Editing a nanobody against a Methylopila DUF1737 protein

The starting design is a 126-residue nanobody that rests all three of its binding loops (CDR1, CDR2 and CDR3) on a DUF1737 domain-containing protein from Methylopila. All structures and binding effects described here are computed predictions rather than laboratory measurements.

Target sequence: MKLYRLLTGPDDSAFCKRVSGALSKGWALAGSPSLTYDPVRQTVIAAQAVTKEVPDVEFSDEIKLSDW

Starting design: QVQLQESGGGLVQAGGSLRLSCAASGGDDYYNAMAWFRQAPGKAREFAAGIRLFTGTTDYEDSVKGRFTISRDNAKNTMYLQMNSLKPEDTAVYYCAAFEADEGESIRKERYVDYWGKGTQVTVSS

In silico complex, binder last:
Amino acid sequence: MKLYRLLTGPDDSAFCKRVSGALSKGWALAGSPSLTYDPVRQTVIAAQAVTKEVPDVEFSDEIKLSDW
Amino acid sequence: QVQLQESGGGLVQAGGSLRLSCAASGGDDYYNAMAWFRQAPGKAREFAAGIRLFTGTTDYEDSVKGRFTISRDNAKNTMYLQMNSLKPEDTAVYYCAAFEADEGESIRKERYVDYWGKGTQVTVSS
Repeated sequence: MKLYRLLTGPDDSAFCKRVSGALSKGWALAGSPSLTYDPVRQTVIAAQAVTKEVPDVEFSDEIKLSDW
Repeated sequence: QVQLQESGGGLVQAGGSLRLSCAASGGDDYYNAMAWFRQAPGKAREFAAGIRLFTGTTDYEDSVKGRFTISRDNAKNTMYLQMNSLKPEDTAVYYCAAFEADEGESIRKERYVDYWGKGTQVTVSS
């Protein structure tokens, strides 16, 4: 099974830490990051997709993606 | 590891108000959601209120909607629970919780919590 996460958050060091944490668990970057401006929050929003191959796992709403 | 410290619990008469605080300190662990769980005597620990830190989106257990308000002061790294119109049924130990939740994941599930506070007792007398 291939799992998917779209990581989103303010463009800051905490976001970089979150992506690095996912990479350390074996997630792979899926495409380039995206940046957009949120005029309501007046901040830049970063997004980075990541994927992971996990054996013999069927997707369910019981999966917490950040645990994998 | 981040440490969560609750305060503001105590004894209050029914109909009264309390404000709980949860200060986060230490560590550099990542989390993007926080919540209050509560455990009444002889019962399982249950979700009461939660907040997604980036969006400010809140979620409330049905029995506390309209009476409890969760909020976060990002500058102080502190979460609050304003509890109004308190009832004897609100008597419980209240625990601060922090965790990573992806968009669309529930912030209500106890098993998803990564970091717990020690709890603060709230007692509502009739």

Numbering runs sequentially along each chain, not by an antibody scheme. In CDR1, D28 makes a backbone hydrogen bond to target K17, and Y30 lies against target helix residues A14 and R18. In CDR2, F54 covers target G9, P10, R41, T43 and I45.

CDR3 supplies the charge pairs. E100 and D102 form salt bridges with target R5 and R18, K109 and R111 with target E62, and D114 with target K64, though it also sits near the like charge of target D67. E105 and Y112 lean on target K64 and hydrogen-bond to the nearby backbone.

The first variant combines T57->I, E100->D, E105->Y and R111->K, and its predicted effect is strongly unfavorable for binding. No reliable docked structure emerges. T57 has no stable contact to lose, but shortening E100 may strain its bridges to target R5 and R18, while replacing E105 and R111 risks their hydrogen bonds to the target backbone. No single edit can be blamed.

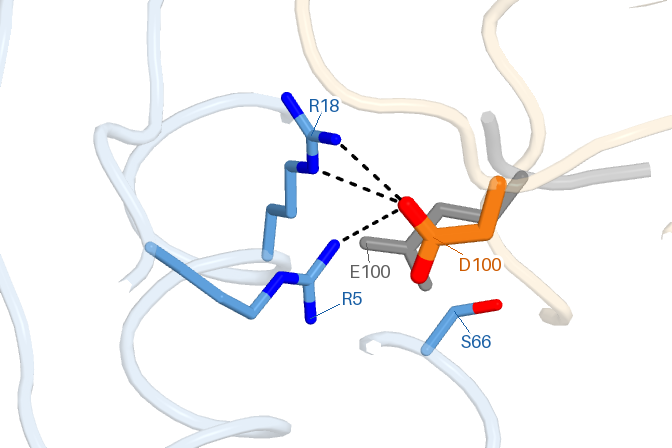
E100->D near target R5, R18 and S66, with the old side chain gray, the new one orange and target residues blue. Each close-up shows one of several predicted models, with close polar atoms joined by dashes; the text counts only contacts that most of the models share.

In terms of predicted binding, A101->I is an improvement over the starting design. Alanine only grazes target R18, whereas I101 makes a backbone hydrogen bond to it, so the branched side chain may help by settling the loop. Binder Y112 shifts a hydrogen bond from the backbone of target E62 to that of I63, and binder E105 slips off target K64. The edit is carried forward.

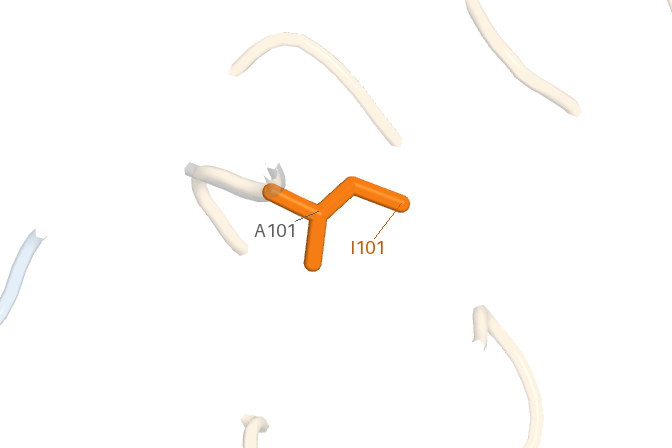
A101->I, with no target residue near enough to be drawn.

Grafting Y30->K onto the best design so far greatly loosens its modelled grip. Lysine finds no lasting contact where the ring lay against target A14 and R18, and binder D28 and I101 lose their backbone hydrogen bonds. A positive charge probably suits the neighborhood of target K17 and R18 poorly.

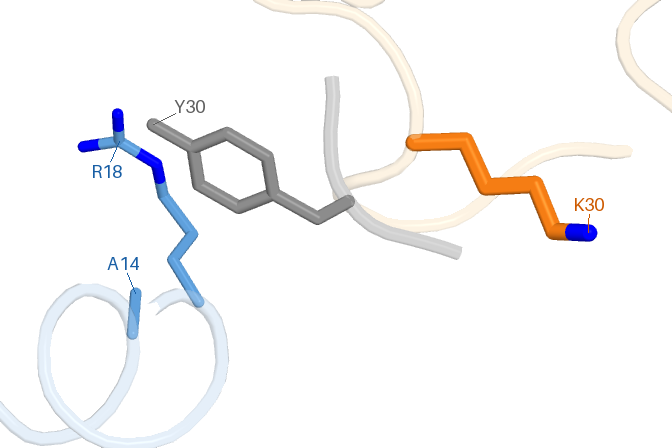
Y30->K beside target A14 and R18.

The Y30->P variant is predicted to perform far worse than the best design so far. Proline also loses hold of target A14 and R18, and binder E100 gives up its bridge to target R5. Since an uncharged replacement fails too, the missing aromatic ring is the likelier common cause.

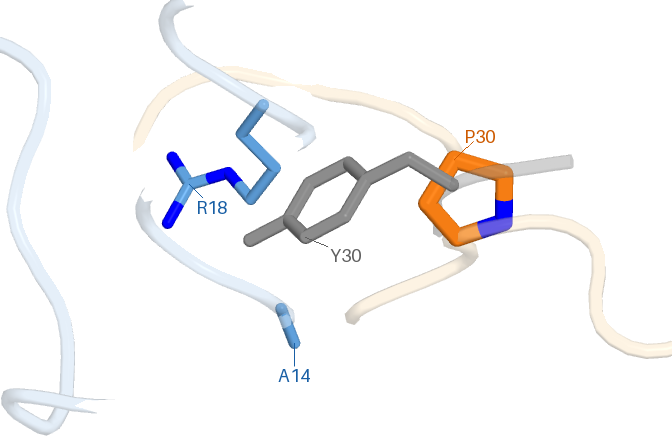
Y30->P beside target A14 and R18.

With F54->Q and Y112->E, computed performance falls far below the best design so far, and the binder has no dependable placement. Polar side chains replace two rings, one on the patch around target P10 and one on target K64. Losing either packing surface could be responsible.

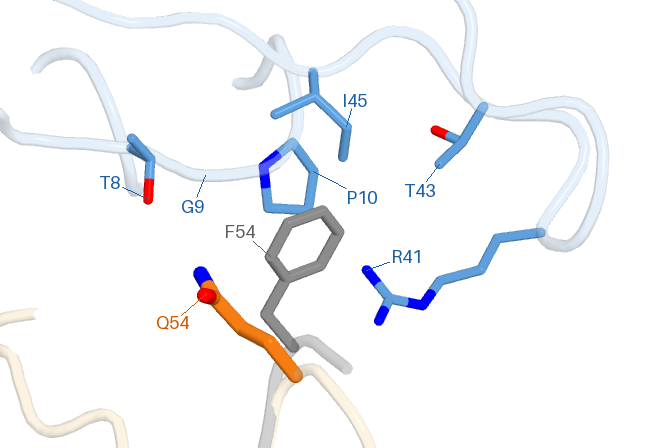
F54->Q among target P10, R41, T43 and I45.

The variant with Y30->F and Y112->F is a keeper, predicted to bind better. F30 retains the tyrosine's contacts. F112 gives up a hydrogen bond to the backbone of target I63 but now lies along target E62, I63 and K64, suggesting that a ring without a hydroxyl fits more snugly. Both edits are carried forward, their contributions unseparated.

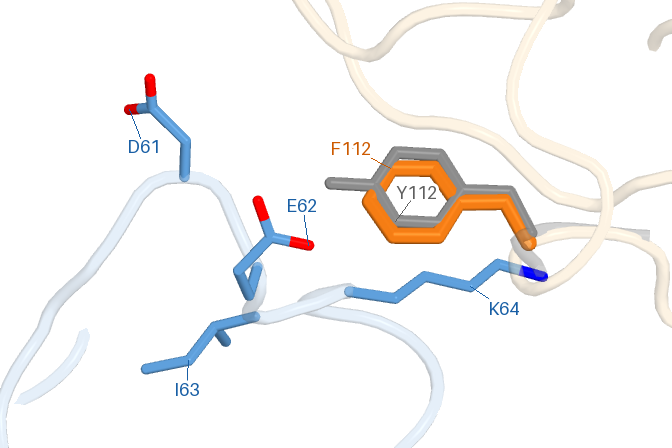
Y112->F alongside target D61, E62, I63 and K64.

Pairing I101->V with F112->V has an unfavorable predicted effect on binding. Both positions keep their backbone hydrogen bonds, but V112 loses the ring's packing along target E62 to K64. Valine may be too short for that stretch, although the edit at 101 could contribute.

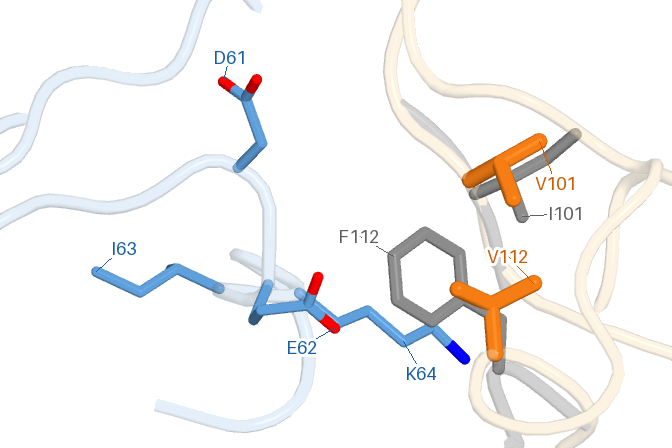
F112->V and I101->V, with target D61, E62, I63 and K64.

For modelled binding, R111->G is neither a gain nor a loss, and it is not kept. Glycine gives up both packing and a salt bridge with target E62. That bridge appears dispensable, perhaps because binder K109 pairs with the same glutamate.

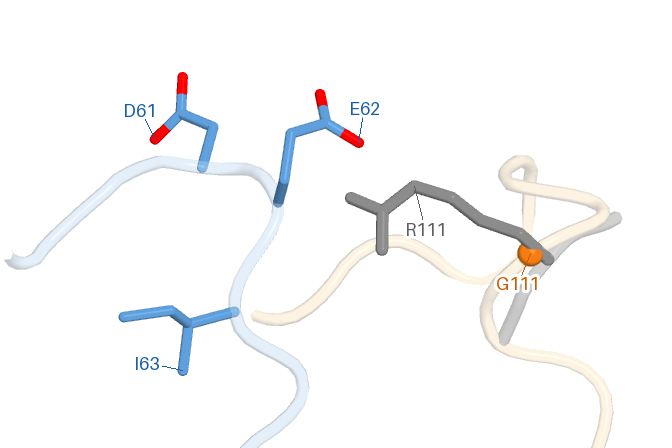
R111->G near target D61, E62 and I63.

Adding D29->E leaves the predicted grip about unchanged, so D29 stays. Either acid only brushes target K17, and the extra length gains no contact. Binder F30 loses touch with target A14 at no apparent cost.

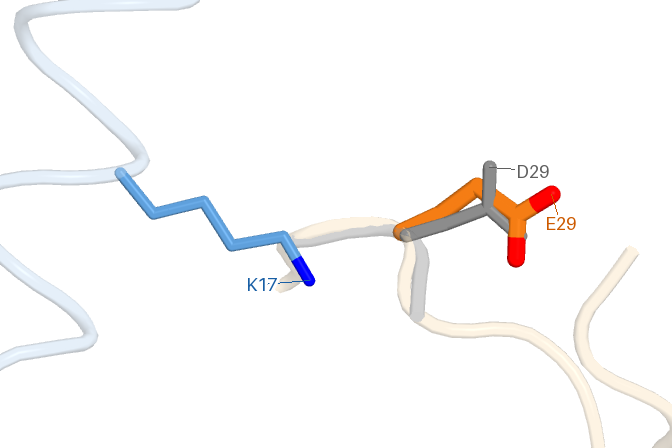
D29->E near target K17.

The variant with E100->D and F112->N is expected to perform far worse than the best design so far. The shorter D100 still pairs with target R18 but no longer with R5. N112 holds target K64 but loses the packing on E62 and I63. Both reach and ring surface seem to matter, in unknown proportions.

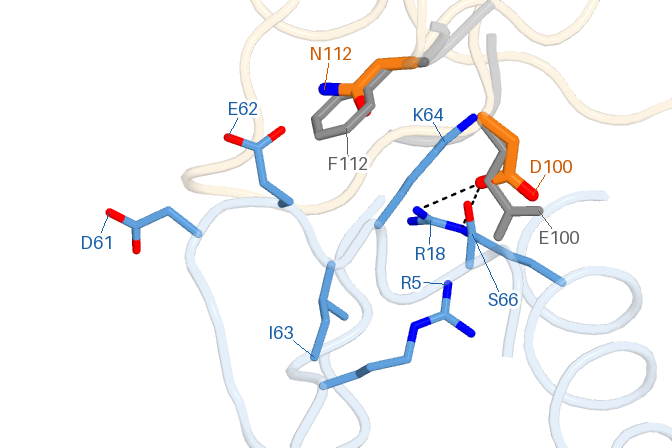
E100->D and F112->N, with target R5, R18, D61 to K64 and S66.

Together, F30->Y, F54->Y, T55->E and F99->L outperform the best design so far in the prediction. Y54 keeps the ring's packing and adds a hydrogen bond to target D38. E55 trades packing on target R41 for a backbone hydrogen bond to it, placing an acid near a positive residue. Y30 rests on target R18 without A14, and position 99 has no stable contact before or after. All four edits are carried forward, and the credit belongs to the group.

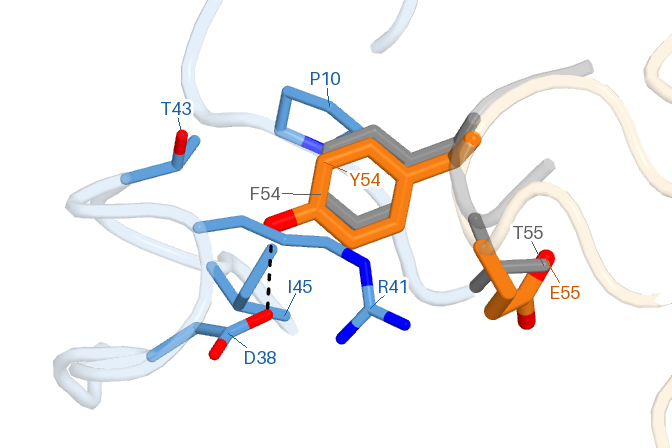
F54->Y and T55->E among target P10, D38, R41, T43 and I45.

The variant with D28->P, N32->Y, R111->H and F112->I is one to drop, predicted to bind far worse. With no trustworthy pose, the cause is uncertain. The edits remove the acid paired with target K17, add bulk near target R18, and replace the arginine and ring that meet target E62.

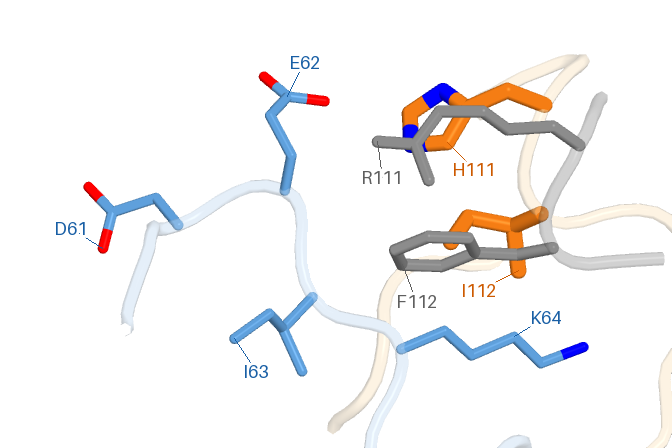
F112->I and R111->H beside target D61, E62, I63 and K64.

The computed effect of E103->Q with F112->L is unfavorable for binding. Where E103 only skims target T8, Q103 hydrogen-bonds to the backbone of target L6. L112, however, keeps only target K64 of the ring's three partners. This hints that a hydrophobic side chain at 112 also needs a ring's breadth.

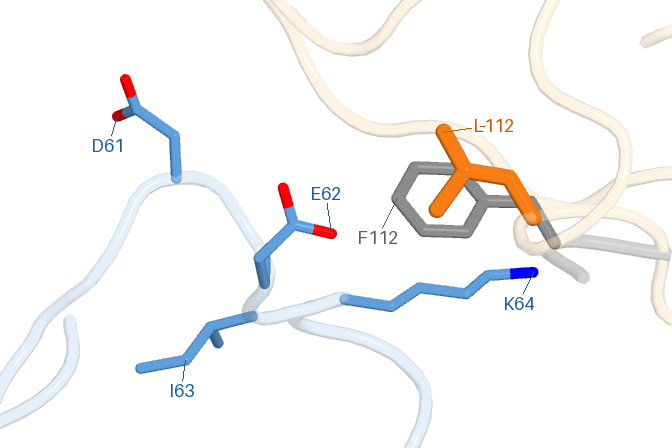
F112->L beside target D61, E62, I63 and K64.

In predicted binding, the set Y30->E, E55->W, E105->F and D114->Y is a large step backward, with no convincing docked arrangement. It removes the ring on target R18 and turns three acids into bulky aromatics near target R41 and K64. Lost charge pairing and crowding are both plausible causes.

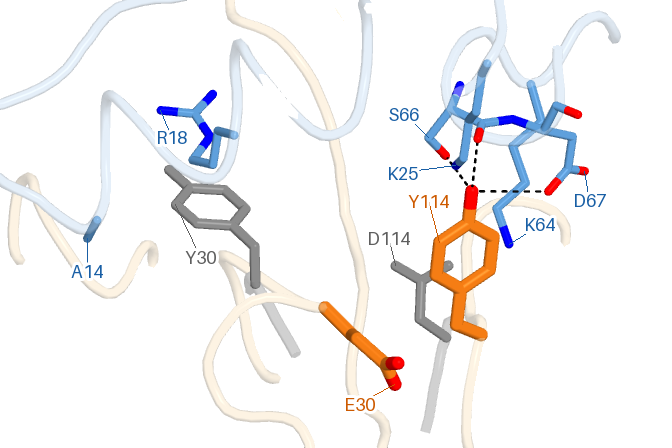
D114->Y and Y30->E, with target A14, R18, K25, K64, S66 and D67.

Grafting on D102->A and K109->Y sharply loosens the modelled grip. A102 loses the salt bridges to target R5 and R18 and hardly reaches target L65. Y109 loses the bridge to target E62 and the hydrogen bond to the backbone of target D61. Some CDR2 contacts also go, suggesting that these charge pairs help seat the whole binder.

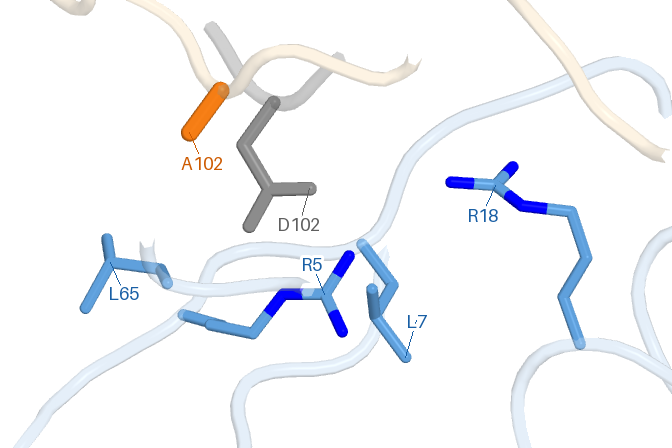
D102->A among target R5, L7, R18 and L65.

The V113->Y variant is predicted to perform far worse than the best design so far, and it settles into no reliable pose. Valine scarcely meets target K64, so its contacts do not explain the result. A large ring here may disturb the shape of CDR3.

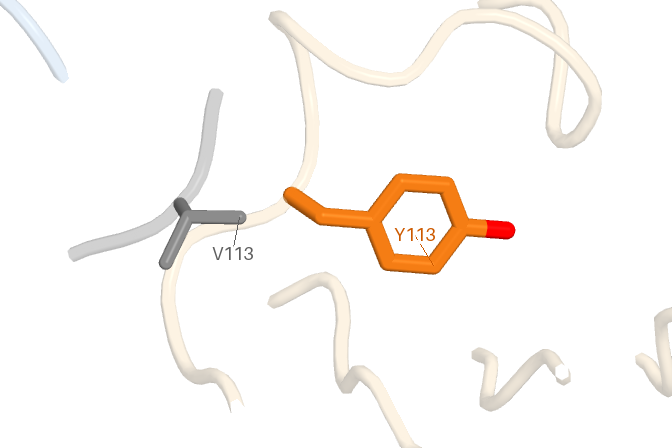
V113->Y, with no target residue near enough to be drawn.

On its own, Y30->F is computed to perform on par with the best design so far, and Y30 stays. Either ring lies against target R18, so the hydroxyl seems unimportant. This suggests that the earlier gains involving position 30 come from the accompanying edits.

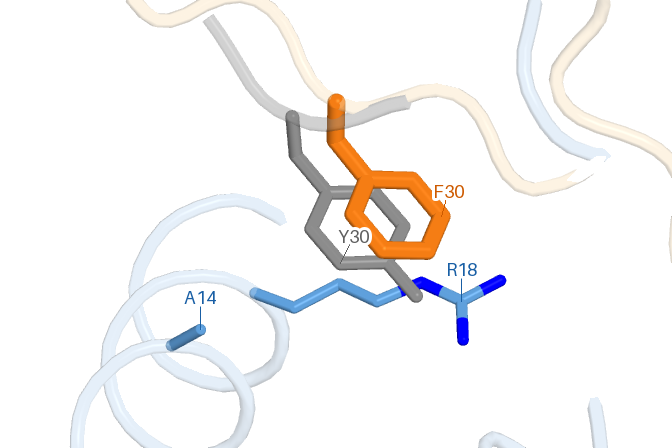
Y30->F beside target A14 and R18.

The variant with Y54->F and F112->S is dropped, as it is predicted to bind worse. F54 keeps its packing but lacks the hydrogen bond to target D38, while the small S112 no longer covers target E62 and I63. Either loss could account for the decline.

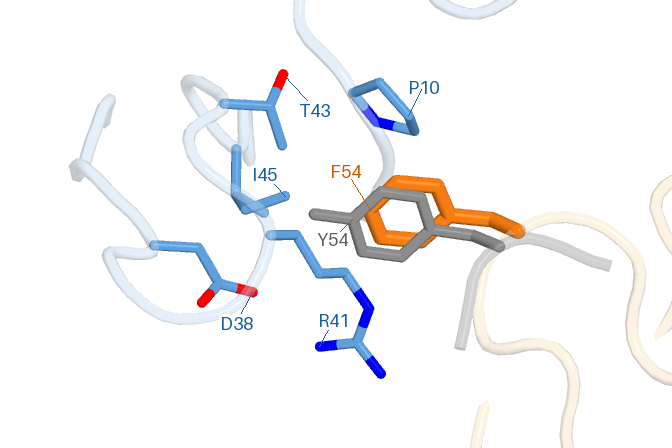
Y54->F among target P10, D38, R41, T43 and I45.

The best design overall carries F54->Y, T55->E, F99->L, A101->I and Y112->F, with position 30 back at tyrosine. It is predicted to bind far better than the starting design, and its interface is modelled with confidence.

Final design: QVQLQESGGGLVQAGGSLRLSCAASGGDDYYNAMAWFRQAPGKAREFAAGIRLYEGTTDYEDSVKGRFTISRDNAKNTMYLQMNSLKPEDTAVYYCAALEIDEGESIRKERFVDYWGKGTQVTVSS

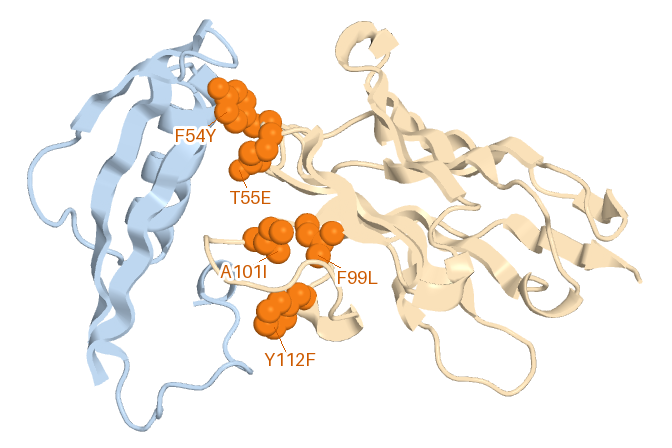
The final complex, with the target pale blue, the binder pale orange and side chains that differ from the start as orange spheres.

Against this target, the predictions favor a binder with a pair of acids and three aromatic rings. E100 and D102 each bridge target R5 and R18, with glutamate's reach apparently useful at 100. Position 30 takes tyrosine or phenylalanine against target R18. Tyrosine at 54 covers the patch around target P10 and reaches target D38, while phenylalanine at 112 spans target E62 to K64. Isoleucine is preferred to alanine at 101, and E105, K109 and D114 add polar contacts along target D61 to L65.

The predictions tolerate glycine at 111 and glutamate at 29, but disfavor lysine or proline at 30 and tyrosine at 113. They also argue against shortening E100, removing the charges at 102 and 109, or giving up the ring at 112, though those lessons come from edits made in combination.